The target is a DUF2769 domain-containing protein from Archaea.

Target sequence: MEKFLQIAKSMEGMSKEELAKSLEGKKSMCICGNCPSYDECTKNKEELLFCAIGKSECMITMKGCVCPSCPVTSDMGLTHSYFCTRGSEKQQRGM

Starting nanobody (VHH), numbered sequentially along the chain: QVQLQESGGGLVQAGGSLRLSCAASGSIDNIIGTGWYRQAPGKEREFVAGIASNGGAIYADSVKGRFTISRDNAKNTVYLQMNSLKPEDTAVYYCAVWDYEDDEPYFGEGATPDYWGQGTQVTVSS

This is the structural model for those sequences.
Amino acid sequence: MEKFLQIAKSMEGMSKEELAKSLEGKKSMCICGNCPSYDECTKNKEELLFCAIGKSECMITMKGCVCPSCPVTSDMGLTHSYFCTRGSEKQQRGM
Amino acid sequence: QVQLQESGGGLVQAGGSLRLSCAASGSIDNIIGTGWYRQAPGKEREFVAGIASNGGAIYADSVKGRFTISRDNAKNTVYLQMNSLKPEDTAVYYCAVWDYEDDEPYFGEGATPDYWGQGTQVTVSS
Repeated sequence: MEKFLQIAKSMEGMSKEELAKSLEGKKSMCICGNCPSYDECTKNKEELLFCAIGKSECMITMKGCVCPSCPVTSDMGLTHSYFCTRGSEKQQRGM
Repeated sequence: QVQLQESGGGLVQAGGSLRLSCAASGSIDNIIGTGWYRQAPGKEREFVAGIASNGGAIYADSVKGRFTISRDNAKNTVYLQMNSLKPEDTAVYYCAVWDYEDDEPYFGEGATPDYWGQGTQVTVSS
């Protein structure tokens, strides 16, 4: 089974507390804050981990994407990008 | 087109410091990030550090805490301050640029740079 599908299945089996702890761990690896598209709105809302959580609440003007360079990409087996404007990996896969 | 000119390489003893410079010219308005790669003899070119146009910096684990990337927007120049140098840092250091492409530009280690400099030799003796 593909790595992302294994991880998504594992996360579906987590309690809310387990999922929150897992997501906090992934936020520590997240480099969205160093992306050329990370703006004042996203910084003020402290948004991170769009790949797992979903697209930003902000009106982002895209100036490039750092997600292929992010440790979370390899950790979760992500195959999509531009999550902050397009939605999470699950959403982009139609899951 | 973007032209990149590296400078600041040389010979230094272990524990020493060097500062590399990369000056960009040409069609620079569309640069979304600038960074450094290095290539030691017999090895593949590897990412060292990158800095986004808005100042966000990312580093390879092997240099984190020892190297600092910075930029001077007025001079269109990116610097790599290399401290606590080790013999394993010996390599040709290449400046690289990620440029705004059509509709999906990427920045950082996971993306292929669009432009490269000629390289500058850094040699760290024991």

All structures and binding effects described here are computational predictions, not measurements.

The F107S/G108P mutant of the nanobody is predicted to bind the target less well than the starting sequence. In the parent, CDR3 residue F107 packs against target P36 and V66, and its backbone hydrogen-bonds to target C65 and S69, while binder G108 only grazes target S69. The mutant cannot be placed reliably on the target. Serine removes a large nonpolar surface and proline restricts a flexible stretch of backbone, so either could be responsible.

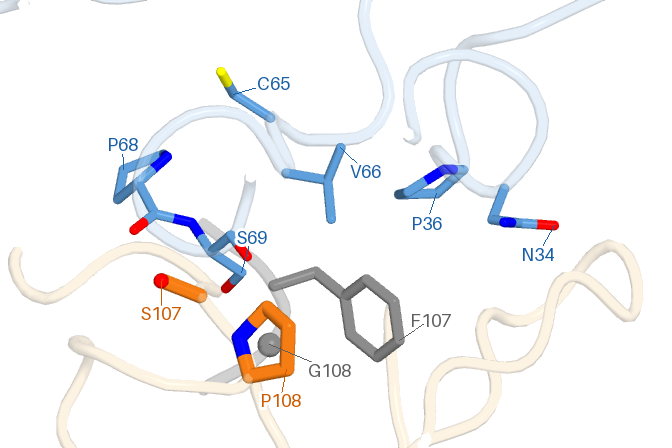
F107S/G108P overlaid on the parent pose near target P36, C65, V66 and S69, with old side chains in gray, new ones in orange and target residues in blue. In every panel, a dashed line is a polar contact in that particular model; a bond that most other predictions lack is treated as absent in the text.

Predicted binding strength for N54M is lower than for the parent sequence. N54, in CDR2, hydrogen-bonds to the backbone of target C35, P36 and Y38 and also rests against that proline. With methionine, no dependable binding pose emerges. The likely reason is that this target loop presents polar backbone groups, which an amide can satisfy and a nonpolar side chain cannot.

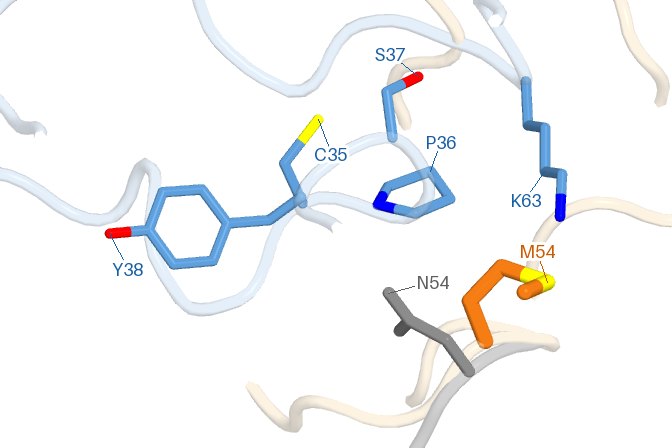
N54M overlaid on the parent pose beside target C35, P36 and Y38.

For P105G, the computed verdict is improved binding. In CDR3, glycine keeps the backbone hydrogen bonds that proline makes to target C65 and Y82, but gives up the ring's packing against target G64. Other contacts shift as well. Binder Y100 now packs against target M62 and G64, and binder I32 against target P36, while binder E104 loses its packing on target Y82 and its salt bridge to target R86. Removing the rigid ring may let the loop settle differently, with the new packing outweighing the lost ion pair. This mutant becomes the parent sequence.

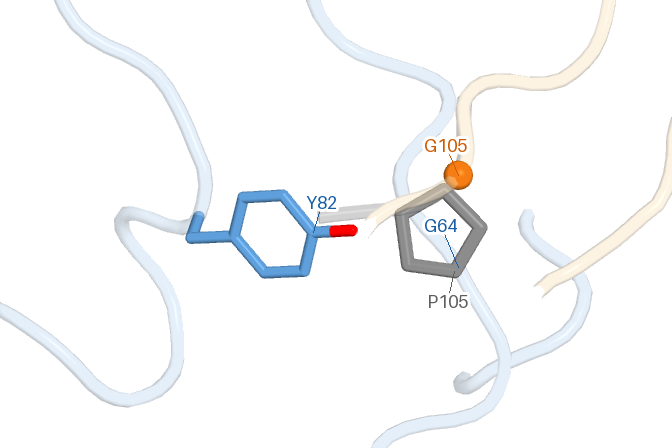
P105G with target G64 and Y82.

The main point about G56N/Y106W/F107V is that it greatly weakens the modelled interaction. In the parent, CDR3 residue Y106 lies against target C65, P68, S81 and Y82 and hydrogen-bonds to S81, and its neighbor F107 covers target P36 and V66. CDR2 residue G56 only brushes target N34. The mutant has no reliable pose. Tryptophan is bulkier than tyrosine and lacks its hydroxyl, and valine has less reach than phenylalanine, so the aromatic pair is the likelier source of the loss, although no mutation is isolated.

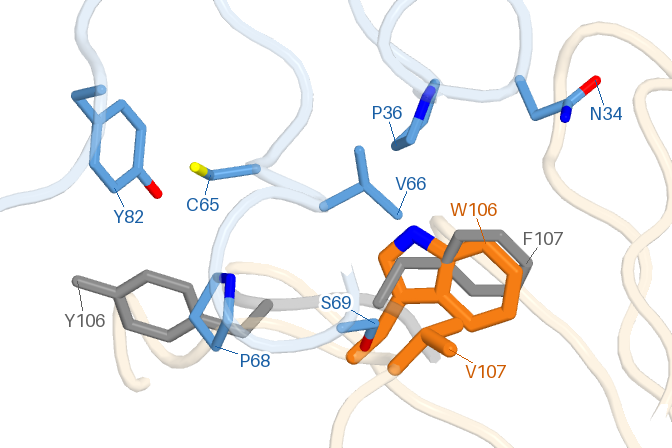
Y106W and F107V overlaid on the parent pose among target P36, C65, V66, P68 and Y82.

With I58M/G105N/Y106H, the binder's predicted hold on the target is much looser. The parent uses I58 in CDR2 to pack against target N34, the G105 backbone to bond with target C65 and Y82, and Y106 to cover the patch around target P68 and S81. The mutant's own contacts are too uncertain to describe. Histidine offers a smaller, more polar ring, and asparagine adds a side chain where the backbone approaches the target closely. Both are plausible costs, and a contribution from methionine cannot be excluded.

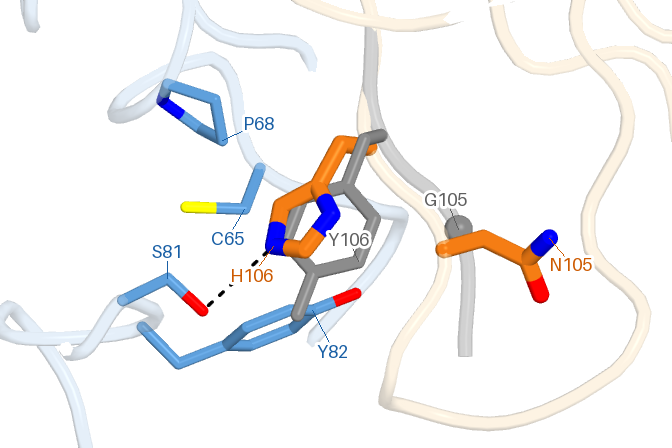
Y106H and G105N with target C65, P68, S81 and Y82.

Once G105N/E109N is introduced, the computed interaction weakens sharply, and the binder has no well-defined position on the target. Both parent residues bond through their backbones, G105 to target C65 and Y82 and E109 to target S69. Asparagine could in principle keep such bonds, which suggests a problem of space or loop shape. G105N is shared with the previous mutant and is therefore suspect, but in neither does it appear alone.

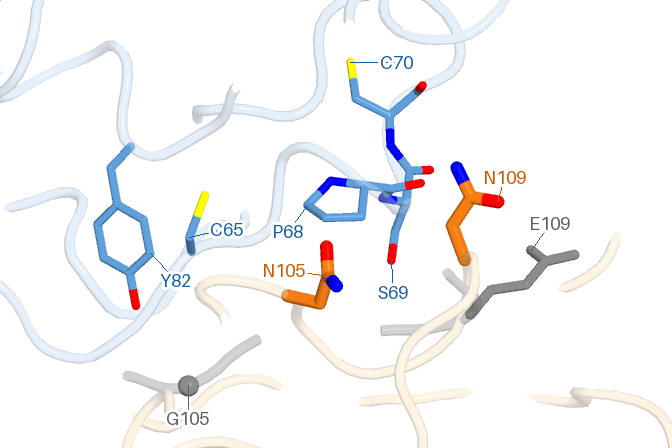
G105N/E109N overlaid on the parent pose near target C65, S69 and Y82.

The Y106E/G108K mutant is expected to bind far worse than the parent sequence. Glutamate replaces the ring that packs against target C65, P68, S81 and Y82, and lysine replaces a glycine at the edge of target S69. No trustworthy pose is obtained. Burying a carboxylate in place of an aromatic ring would probably be costly, and the lysine may also disturb the local backbone conformation.

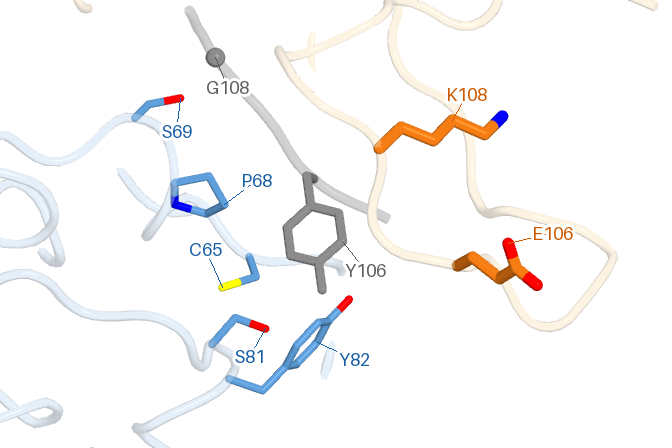
Y106E/G108K overlaid on the parent pose near target C65, P68, S69, S81 and Y82.

Computed binding strength for G105Y/E109V is far below that of the parent sequence. The backbone bonds from binder G105 to target C65 and Y82, and from binder E109 to target S69, cannot be followed in the mutant, whose placement is uncertain. A tyrosine at 105 may be hard to accommodate so near the target, in line with the results for asparagine. Branched valine could separately alter the loop at 109.

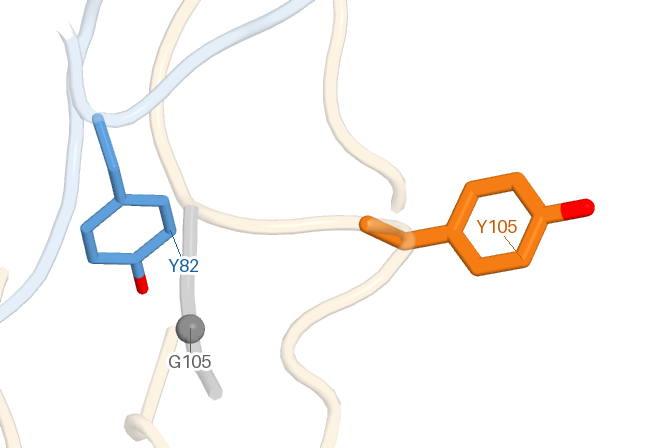
G105Y overlaid on the parent pose beside target Y82.

For E104R/E109T/G110A, the predicted verdict is greatly reduced binding. In this parent, E104 only skims target Y82, while the backbones of E109 and G110 hydrogen-bond to target S69. The mutant yields no convincing complex. Arginine reverses the charge at a position that paired with target R86 in the starting design, and the other mutations add bulk close to the backbone beside target S69. The contacts do not show which change matters.

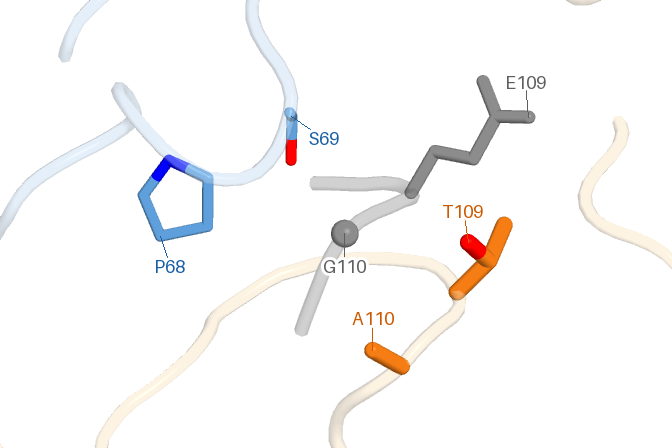
E109T and G110A overlaid on the parent pose beside target P68 and S69.

The notable feature of E109P/G110A is that it strengthens the predicted interaction. P109 exchanges the backbone hydrogen bond to target S69 for packing against that residue. A110 keeps its backbone bond to target S69 and adds packing against target P68 and S69, which lie in a helix. Binder F107 loses its own bond to target S69, and binder I58 its packing on target N34. Compact nonpolar groups appear to suit this helical surface, and proline may steady the loop. G110A is also present in the preceding mutant, so alanine alone neither explains that loss nor guarantees a gain. Both mutations are carried forward.

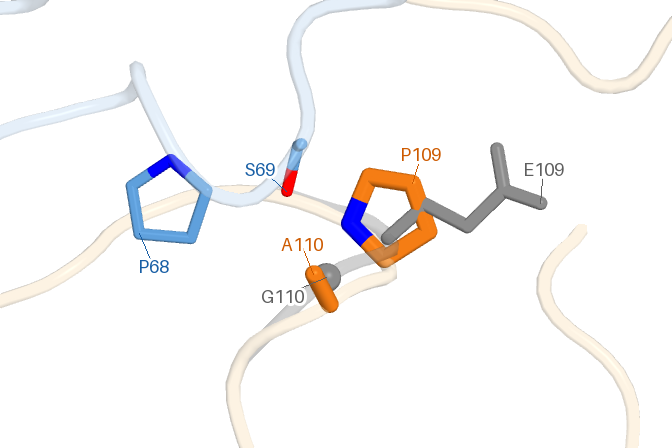
E109P/G110A with target P68 and S69.

With I58L/Y100F, the modelled hold on the target becomes tighter. I58 only brushes target I31, N34 and V66, whereas L58 packs against target I31 and N34, perhaps because leucine branches farther from the backbone. In CDR3, F100 packs against target M62, K63 and G64 just as tyrosine does, so the hydroxyl seems dispensable. The visible gain in contact is at 58, but the mutations are not tested separately. Both enter the parent sequence.

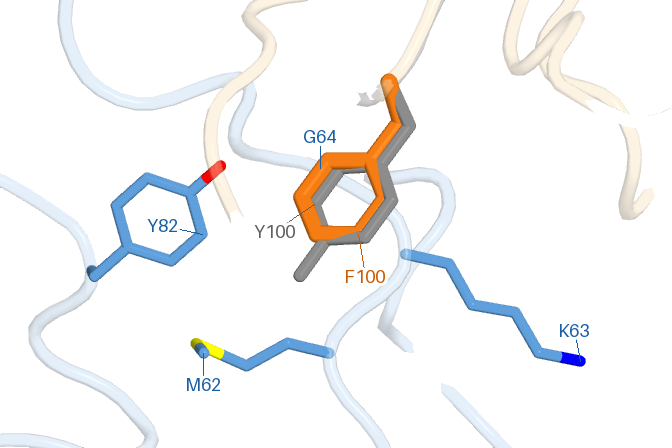
Y100F with target M62, K63, G64 and Y82.

After D103E is introduced, the predicted interaction is essentially unaltered. Aspartate and glutamate at this CDR3 position each make only marginal contact with target Y82 and R86. The longer side chain keeps the charge without forming a salt bridge to that arginine, and the parent sequence is retained.

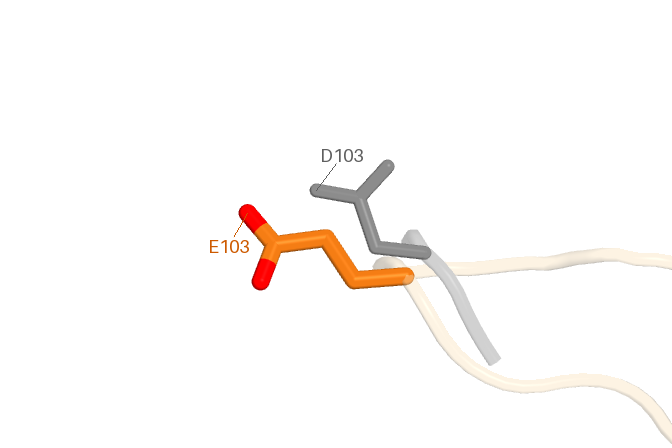
D103E, with no target residue close enough to be drawn.

The N54L/A57S mutant is predicted to bind much less well. L54 still packs against target P36 but loses the hydrogen bonds to the backbone of target C35, P36 and Y38. Nearby in CDR2, position 57 just grazes target N34 as either alanine or serine. The contacts therefore point to leucine, which resembles asparagine in size but has no amide.

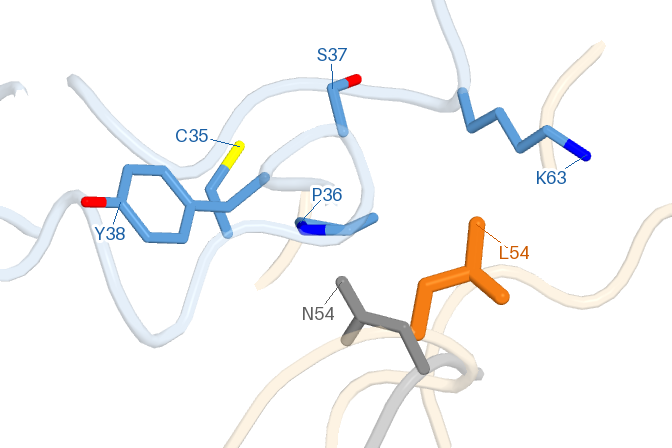
N54L with target C35, P36 and Y38.

Modelled binding strength for G108D/A110I falls far short of the parent's. Binder A110 sits against target P68 and S69 with a backbone bond to the serine, and binder G108 lies at the fringe of the same residue. The mutant cannot be positioned with confidence. Isoleucine may be too large for a site that takes a methyl group. Alternatively, the loop may need glycine at 108, since proline, lysine and aspartate there each accompany a predicted loss, though always with a second mutation.

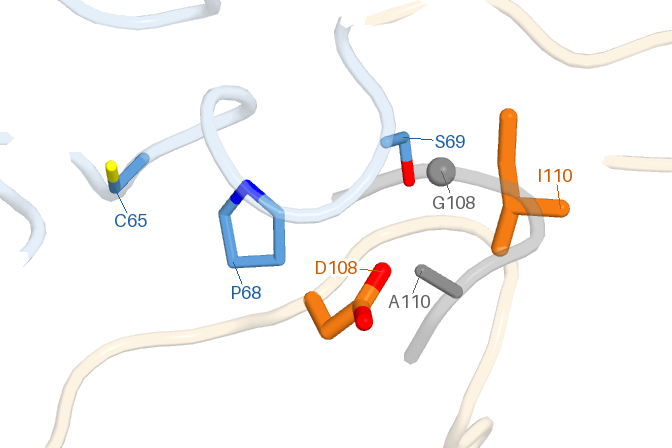
G108D/A110I overlaid on the parent pose near target C65, P68 and S69.

For I28T, the computed verdict is roughly unchanged binding. This CDR1 position makes no consistent contact with the target as either isoleucine or threonine, which probably explains why added polarity matters little. The mutation is not kept.

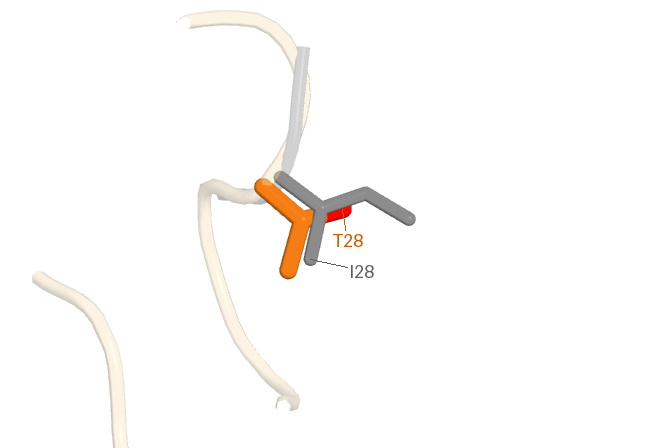
I28T, with no target residue near enough to be shown.

The key point about N54L alone is that it greatly weakens the predicted interaction. The hydrogen bonds to the backbone of target C35, P36 and Y38 disappear, and leucine only skims target P36, Y38 and K63. A57S is thus not needed for the earlier loss. Together with N54M, this result suggests that nonpolar bulk cannot substitute for hydrogen bonding at 54.

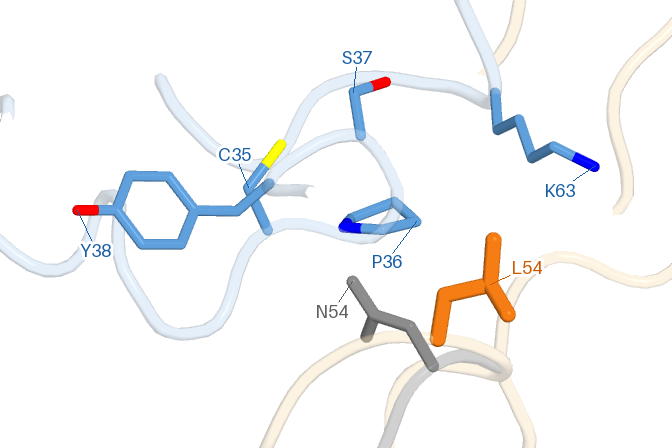
N54L with target C35, P36, Y38 and K63.

With D99N/D103G/A111T, all in CDR3, the expected hold on the target is tighter. Position 99 has no consistent target contact before or after. G103 stays marginally in touch with target Y82 and no longer reaches target R86, while T111 brushes target P68 as well as the S69 that alanine grazes. These small differences do not explain the gain. Removing negative charge or changing loop flexibility may contribute, but no single mutation can be credited. All three are kept.

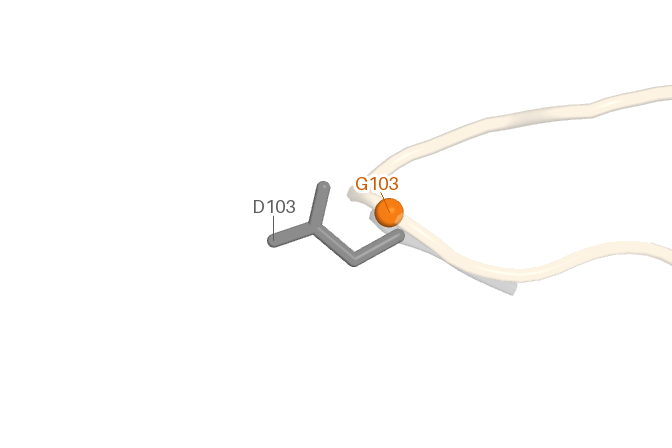
D103G, with no target residue close enough to be displayed.

The best design overall is this last mutant, which carries I58L/D99N/Y100F/D103G/P105G/E109P/G110A/A111T relative to the start. It is predicted to bind far better than the starting nanobody, and its modelled interface is of moderate confidence.

Final sequence: QVQLQESGGGLVQAGGSLRLSCAASGSIDNIIGTGWYRQAPGKEREFVAGIASNGGALYADSVKGRFTISRDNAKNTVYLQMNSLKPEDTAVYYCAVWNFEDGEGYFGPATTPDYWGQGTQVTVSS

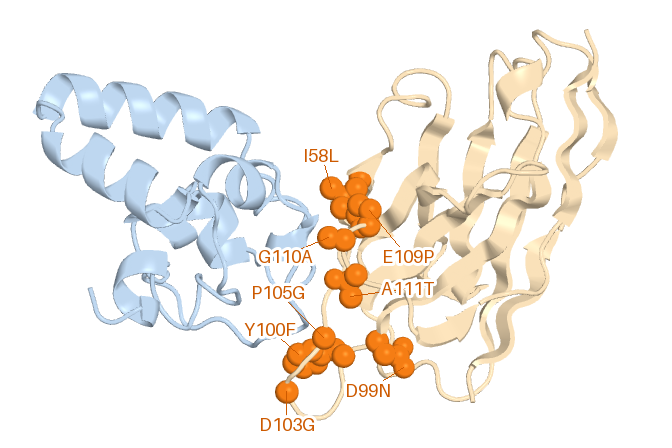
The whole final complex, with the target in pale blue, the binder in pale orange and side chains that differ from the start as orange spheres.

Against this target, the predictions favor a binder that hydrogen-bonds to exposed loop backbone and surrounds those bonds with nonpolar packing. At the target loop around P36, they favor asparagine at binder position 54 to engage the backbone of target C35, P36 and Y38. Binder I32 and A52 add packing on target P36, and binder L58 covers target I31 and N34. In CDR3, they favor an aromatic ring at 100 against target M62, K63 and G64, and glycine at 105 with its backbone bonded to target C65 and Y82. Tyrosine at 106 serves the patch formed by target C65, P68, S81 and Y82, and phenylalanine at 107 spans target P36 and V66. Beside the target helix at P68 and S69, the favored pairing is proline at 109 with alanine at 110.

The clearest thing to avoid is a nonpolar replacement for binder N54. The predictions also disfavor replacing binder Y106, F107 or G108, placing asparagine or tyrosine at 105, and enlarging 110 to isoleucine, although this evidence comes only from combined mutations. Binder positions 28 and 103 appear more tolerant, and the starting salt bridge to target R86 appears dispensable.